# Shaping a nanobody against Stage V sporulation protein G

The target is Stage V sporulation protein G from Methanobrevibacter sp., possibly a single domain of it.

Target sequence: MKKPEKKTESVVKSIEVTRAKQFDNGGVVFDVVINDVTIYGCRVIEYKGGDFVSFPSRKGSDDKYYNHVYVKLTDEDSKEIISQVEKKLEE

The site joins an acidic helix face (Ser83, Glu86, Leu89, Glu90) to strands carrying Gln22, Val44, Glu46 and Asp51, with Asp24 in an adjoining loop. The binder is a nanobody, numbered sequentially rather than by an antibody scheme.

Starting nanobody: QVQLVESGGGLVQPRGSLRLSCAASGFTGRPIKMSWYRQAPGKEREMVSTISTMSGITNYSDSVKGRFTISRDNAKNTVYLHMNSLKPEDTAVYYCNALFKGRRPWGQGTQVTVSS

Predicted complex (target, then binder):
């Protein structure tokens, strides 16, 4: 008997992109308020044909990336953030 | 240098179809949005359709909804406008536009003429 697929519940209650900018090299940076927490310096990353939210991170001496902050996003949360980024870039 | 080049225009009979292409070159990164506008003689340039490159969201003016479709090649900086059920009122120069780094460069345009 196949188990029902578990629905992932979002921890995100609110999303507000407050600033977005596209740099000369085409890179996109933005600031977002998630659940009343302001996160500066997020990026939109293109990977394998999709676009993803990347939270502020640093590259360690081992060439691995370490987040300064992380919020678990559902696909719908990510799409909402990216949609708001696009709208902010149009202003 | 950034360049947008439209192609695919021409003369077509009413109820005919055309596909316009807009090839983007010289961009140092992906445009945020690509759009089609048109300008008929004696009229202001008007939006026809837009596509957001990250979300894939599309928009259409009321005058073309259900007849025109915008699409983008995922691997290329190329956007298309598929025009069906063409009417004489669609006669115009069609321009491609992109949003990149807060700037909105334009193409030179391609003529579409719909005549009986």
């Amino acid at each position: 008997m196949k188990k029902p697929e578990k629905k992932t519940e979002s921890v995100v209650k609110s999303i507000e992109v407050t600033r977005a900018k596209q740099f000369d090299n085409g890179g996109v940076v933005f600031d977002v308020v998630i659940n009343d927490v302001t996160i500066y310096g997020c990026r939109v990353i293109e990977y394998k044909g999709g676009d993803f939210v990347s939270f502020p991170s640093r590259k360690g001496s081992d060439d691995k990336y370490y987040n300064h902050v992380y919020v678990k996003l559902t696909d719908e949360d990510s799409k909402e953030i990216i949609s708001q980024v696009e709208k902010k870039l149009e202003e | 240098q950034v360049q947008l080049v439209e192609s695919g225009g021409g003369l077509v009979q009413p109820r005919g179809s055309l596909r316009l292409s807009c090839a983007a070159s010289g961009f140092t990164g992906r445009p945020i949005k690509m759009s089609w506008y048109r300008q008929a003689p004696g009229k202001e340039r008007e939006m026809v359709s837009t596509i957001s490159t990250m979300s894939g969201i599309t928009n259409y003016s009321d005058s073309v909804k259900g007849r025109f479709t915008i699409s983008r090649d995922n691997a290329k900086n190329t956007v298309y406008l598929h025009m069906n059920s063409l009417k004489p009122e669609d006669t115009a120069v069609y321009y491609c536009n992109a949003l990149f780094k807060g700037r909105r460069p334009w193409g030179q345009g391609t003529q579409v003429t719909v005549s009986s």

Every structure and binding outcome here is computed, and none is measured. Each design is compared with the parent sequence, meaning the best one so far.

## The helix face and its flanks

What does S55K/R104K do? Nanobody Ser55, in CDR2, hydrogen-bonds to target Glu86 through its backbone and side chain, while Arg104 in CDR3 grazes target Glu90.

Result: Computed binding goes down. Lys55 meets target Ser83 and forms a salt bridge with Glu86, but the backbone bonds from nanobody residues 54 and 55 to Glu86 disappear, and Lys104 has no lasting contact. Those bonds may be worth more than a charge pair, though either mutation could be responsible.

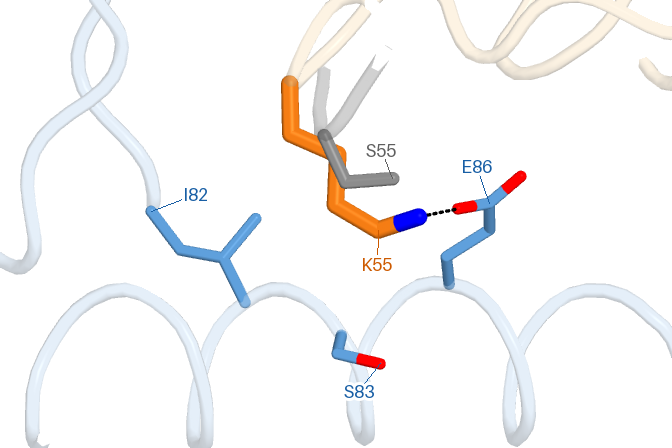
S55K near target Ile82, Ser83 and Glu86, with the old side chain gray, the new one orange and target residues blue. Dashes in these pictures mark polar contacts in a single prediction; the text follows the consensus of the predictions, so the two can differ.

How does K33R fare in CDR1? Nanobody Lys33 lies against target Glu90 and forms a salt bridge with it.

Result: The predicted loss is large, and no reliable complex emerges. Arginine keeps the charge, so its broader tip may be the difficulty.

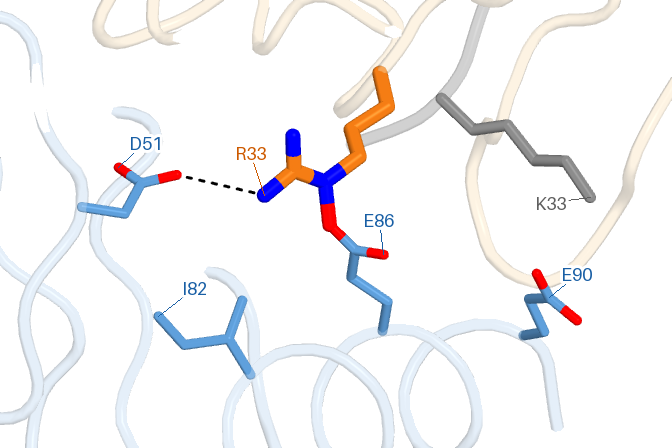
K33R with target Asp51, Ile82, Glu86 and Glu90.

What about F100M in CDR3? The ring of nanobody Phe100 rests against target Gln22.

Result: Predicted binding is sharply reduced, with no dependable placement of the nanobody. A flexible chain may be a poor substitute for a flat, rigid ring.

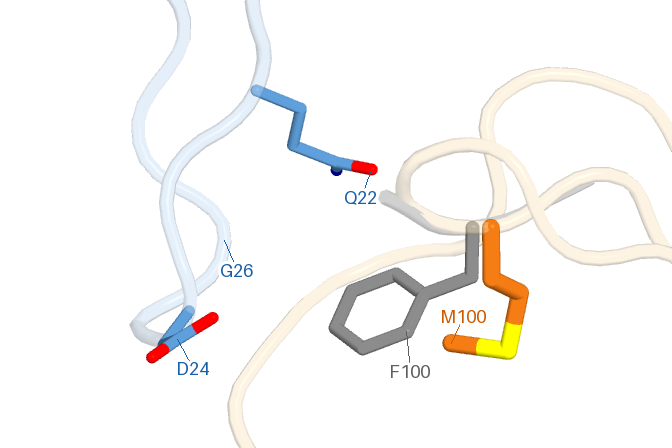
F100M beside target Gln22, Asp24 and Gly26.

What happens with T53M? Nanobody Thr53, in CDR2, only brushes target Asp51 and Glu86.

Result: Predicted binding is essentially unchanged. Met53 still skims Asp51, while neighboring Met54 loses its contacts with Asp51 and Glu86. The position seems to have room for a longer side chain.

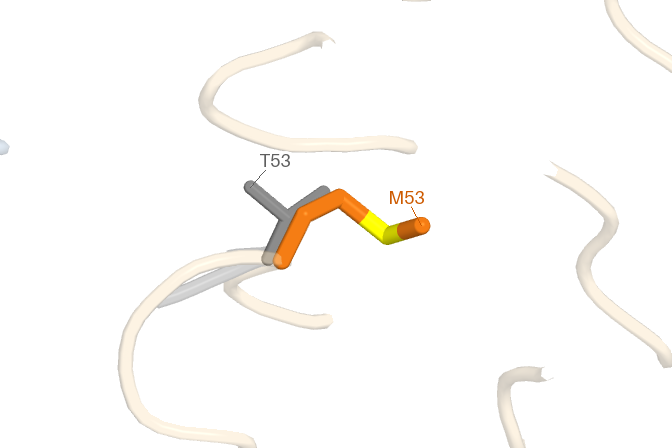
T53M, with no target residue near enough to draw.

And T53P, which replaces the same lightly engaged threonine?

Result: This design comes out behind in the prediction. Pro53 remains at the fringe of target Asp51, and nanobody Met54 loses its backbone bond to target Glu86. Since methionine loses that bond at no evident cost, proline's backbone constraint is the likelier cause.

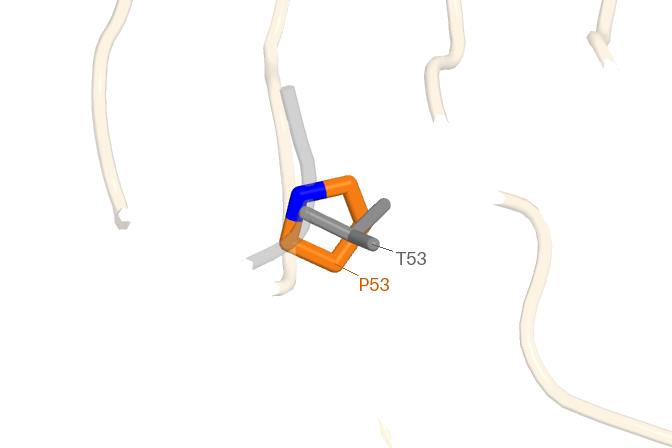
T53P, shown without any target residue in range.

## Across the three binding loops

What does P31L change? Nanobody Pro31, in CDR1, has no persistent contact with the target.

Result: The design is expected to be a stronger binder and becomes the parent sequence. Leu31 makes no lasting contact either, while nanobody Thr28 lets go of target Asp24 and nanobody Lys101 of target Phe23. The contacts do not explain the gain, though removing proline may let the loop settle differently.

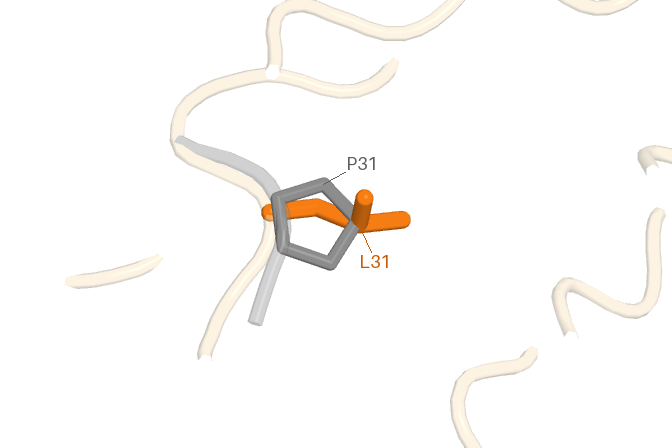
P31L, with no target residue close enough to appear.

How does S52D fare? Nanobody Ser52, in CDR2, makes glancing contact with target Glu86.

Result: Computed binding falls steeply, leaving no trustworthy arrangement. A carboxylate beside Glu86 probably brings charge repulsion.

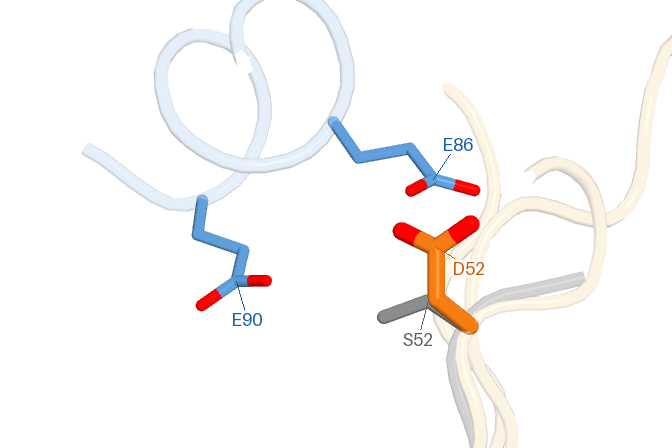
S52D overlaid on the parent pose, with target Glu86 and Glu90.

What comes of R30L/F100S? Nanobody Arg30, in CDR1, forms salt bridges with target Glu46 and Asp51 and a backbone bond to Gln22, the residue Phe100 leans on.

Result: This design lands far behind in the prediction, without a credible complex. It removes both a complementary charge and an aromatic ring, and their effects cannot be separated.

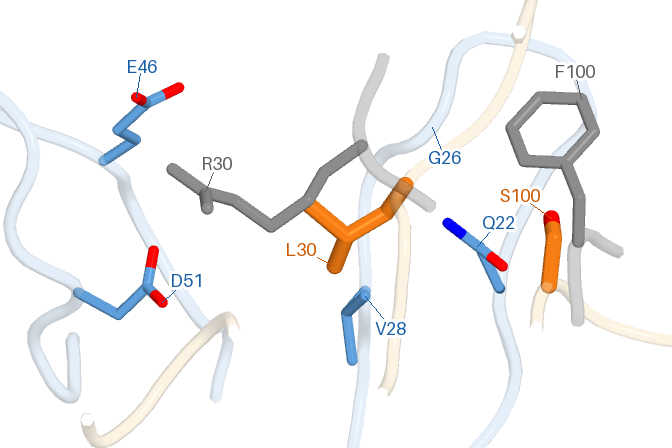
R30L/F100S with target Gln22, Gly26, Val28, Glu46 and Asp51.

What about T53P/L99E? Nanobody Thr53 sits at the edge of target Asp51 and Glu86, and Leu99 in CDR3 lies against target Glu90.

Result: A large predicted loss follows, and the pose is uncertain. T53P alone cost less on the earlier parent sequence, so repulsion between Glu99 and target Glu90 plausibly adds to the damage.

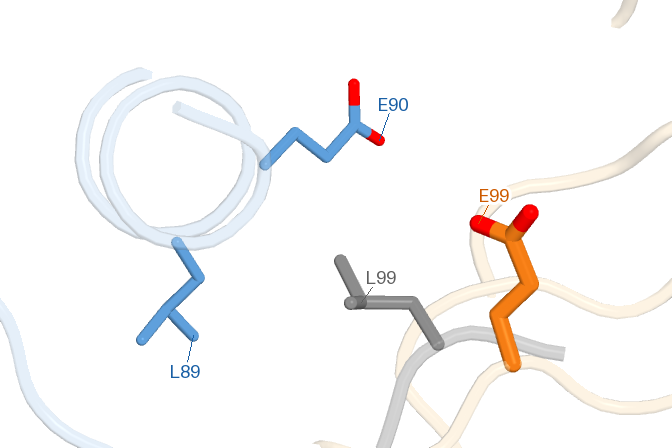
L99E beside target Leu89 and Glu90.

## Around target Gln22

How does F100V compare? It exchanges the nanobody ring at target Gln22 for a short, branched side chain.

Result: The design is expected to be a much weaker binder, and no convincing pose is found. With methionine faring similarly, hydrophobicity alone seems insufficient. The ring may also support the shape of CDR3.

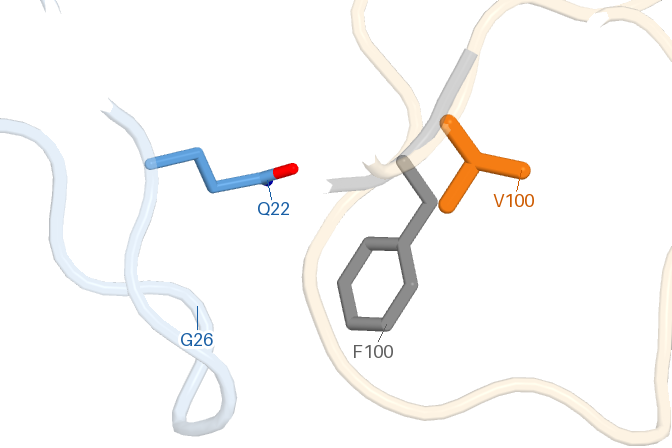
F100V near target Gln22 and Gly26.

What does K101Q do? Nanobody Lys101, in CDR3, touches target Gln22 and Asp24, with a backbone bond to the former and a salt bridge to the latter.

Result: Computed binding holds about level, and the parent sequence stays. Gln101 keeps the Gln22 bond and trades the salt bridge for hydrogen bonds to the backbone of target Phe23 and Asp24, which apparently compensate.

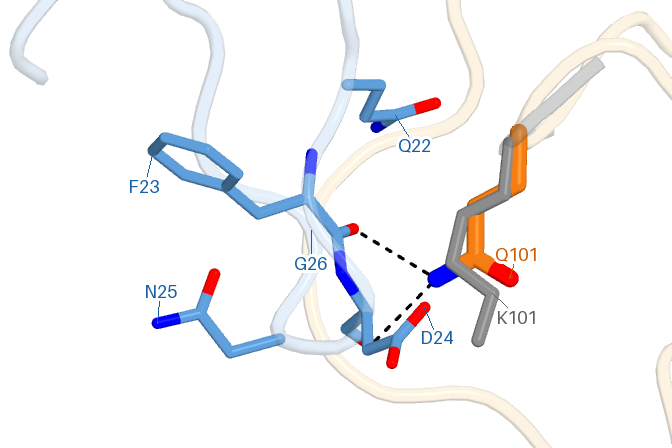
K101Q along target Gln22, Phe23, Asp24, Asn25 and Gly26.

And R30Y? This replaces the nanobody arginine that bonds to target Gln22 and pairs with Glu46 and Asp51.

Result: Predicted binding is reduced. Tyr30 keeps the Gln22 bond, lies against target Val28 and Val44, and hydrogen-bonds to Asp51 and the Gly26 backbone. Nanobody Lys76 also pairs with target Asp51. However, the arginine's salt bridges vanish, as do the Phe100 contact with target Gln22 and the Lys101 salt bridge. This acidic patch appears to prefer a positive charge at position 30.

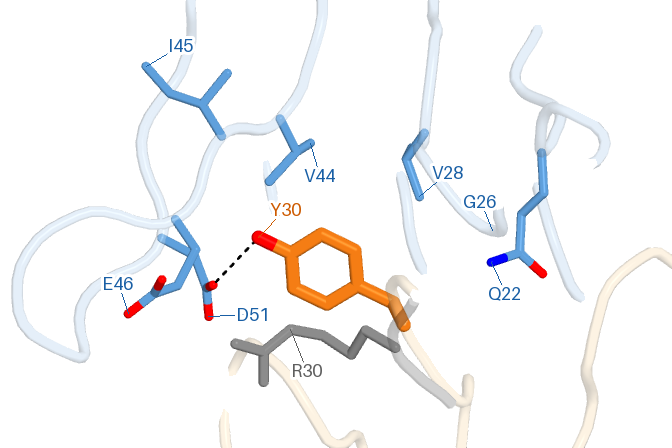
R30Y among target Gln22, Gly26, Val28, Val44, Glu46 and Asp51.

## CDR2 at target Glu86

What happens with S52T/T53M? Nanobody Ser52 and Thr53 both graze target Glu86, and Thr53 also brushes Asp51.

Result: Computed binding goes up, and both mutations join the parent sequence. Thr52 nestles against Glu86 and hydrogen-bonds to it, as does the Met53 backbone. Nanobody Ser55 reaches target Ser83, while Lys101 loses its salt bridge. A fuller set of hydrogen bonds around Glu86 likely helps. T53M alone was neutral earlier, but S52T is never tested alone, so the credit goes to the pair.

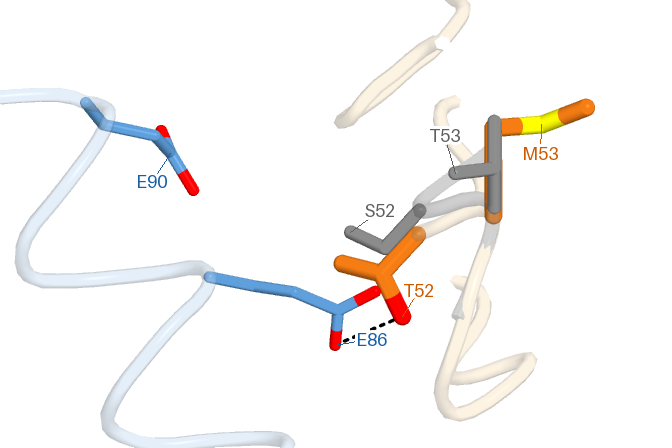
S52T/T53M with target Glu86 and Glu90.

What about S55D? Nanobody Ser55 now touches target Ser83 as well as bonding to Glu86.

Result: Predicted binding is greatly reduced, and the nanobody finds no reliable position. Aspartate replaces a hydroxyl donor with a negative charge that probably repels Glu86.

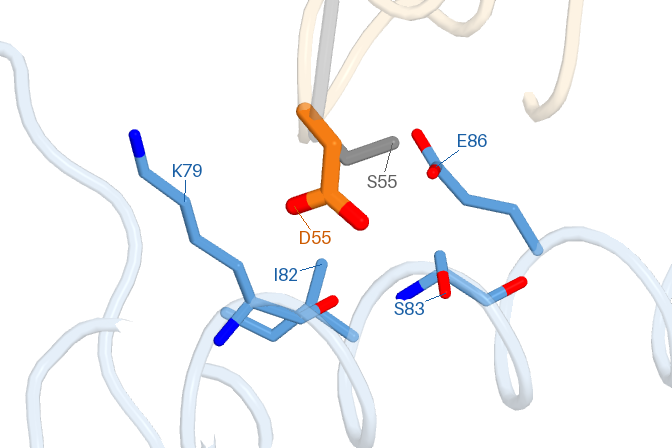
S55D overlaid on the parent pose, with target Lys79, Ile82, Ser83 and Glu86.

## The edges at target Asn25 and Glu90

How does G29L fare? Nanobody Gly29, in CDR1, skims target Asn25 and Gly26.

Result: There is no clear predicted change, so the glycine stays. Leu29 rests on Asn25, nanobody Phe100 reaches target Gly26, and Lys101 regains target Phe23 and the Asp24 salt bridge. Extra contacts along this loop seem to add little.

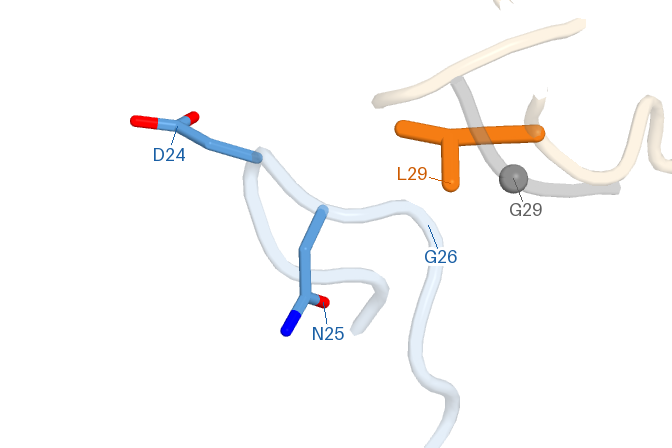
G29L beside target Asp24, Asn25 and Gly26.

What does L99I do? Nanobody Leu99 sits against target Glu90.

Result: The design comes out about even in the prediction and is not carried forward. Ile99 makes the same contact, as suits a side chain of equal size.

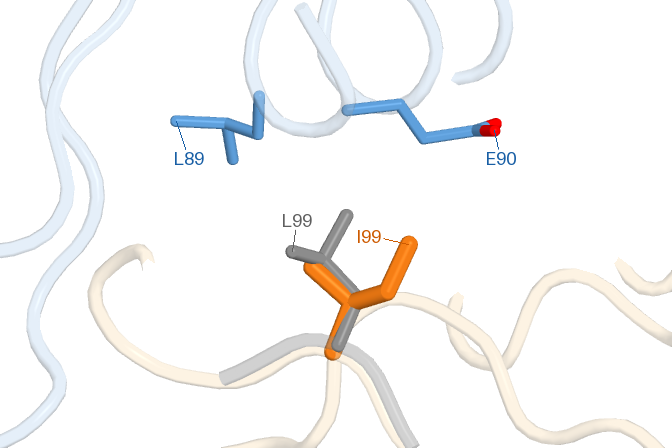
L99I near target Leu89 and Glu90.

And L99V, which shortens the same leucine at target Glu90?

Result: This is a predicted gain, and Val99 enters the parent sequence. It still touches Glu90. Nanobody Thr28 regains its bond to the target Asp24 backbone, Arg30 meets target Gly26, and Ser55 meets target Ile82. Meanwhile, nanobody Ile32, Lys33 and Met54 ease away from target Gln22, Glu90 and Ile82, respectively. Since isoleucine changes little, smaller size probably matters more than branching, perhaps by letting the nanobody reseat.

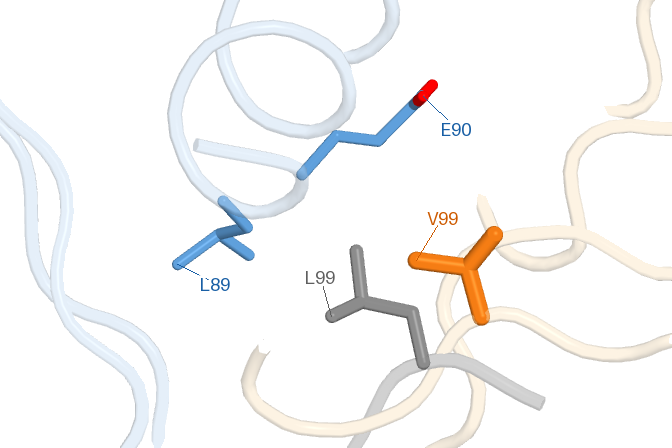
L99V next to target Leu89 and Glu90.

## The whole interface

The best design carries P31L/S52T/T53M/L99V. It is expected to be a far stronger binder than the starting nanobody, and its interface is modelled with confidence.

Final nanobody: QVQLVESGGGLVQPRGSLRLSCAASGFTGRLIKMSWYRQAPGKEREMVSTITMMSGITNYSDSVKGRFTISRDNAKNTVYLHMNSLKPEDTAVYYCNAVFKGRRPWGQGTQVTVSS

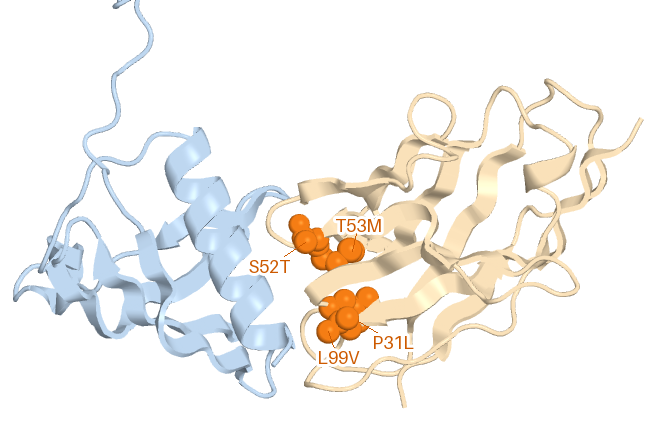
The final complex, with the target pale blue, the nanobody pale orange and the mutated side chains as orange spheres.

The predictions favor neutral hydrogen-bond donors around target Glu86: the nanobody's Thr52 and Ser55 side chains and the backbone from Met53 to Ser55. Hydrophobic side chains flank them, with Met54 on target Val28 and Val44 and Ile32 on target Leu89.

Positive charges suit the acids on either side. Nanobody Arg30 pairs with target Asp51, and Lys33 and Arg104 with target Glu90, where a small hydrophobic residue at position 99 also does well. Position 101 accepts lysine or glutamine, and position 31 prefers leucine to proline. Phe100 is worth keeping even though it has no steady target contact in the final model, because every design replacing it suffers a large predicted loss.

The predictions disfavor acidic residues at nanobody positions 52, 55 and probably 99, as well as proline at 53, tyrosine at 30 and arginine at 33.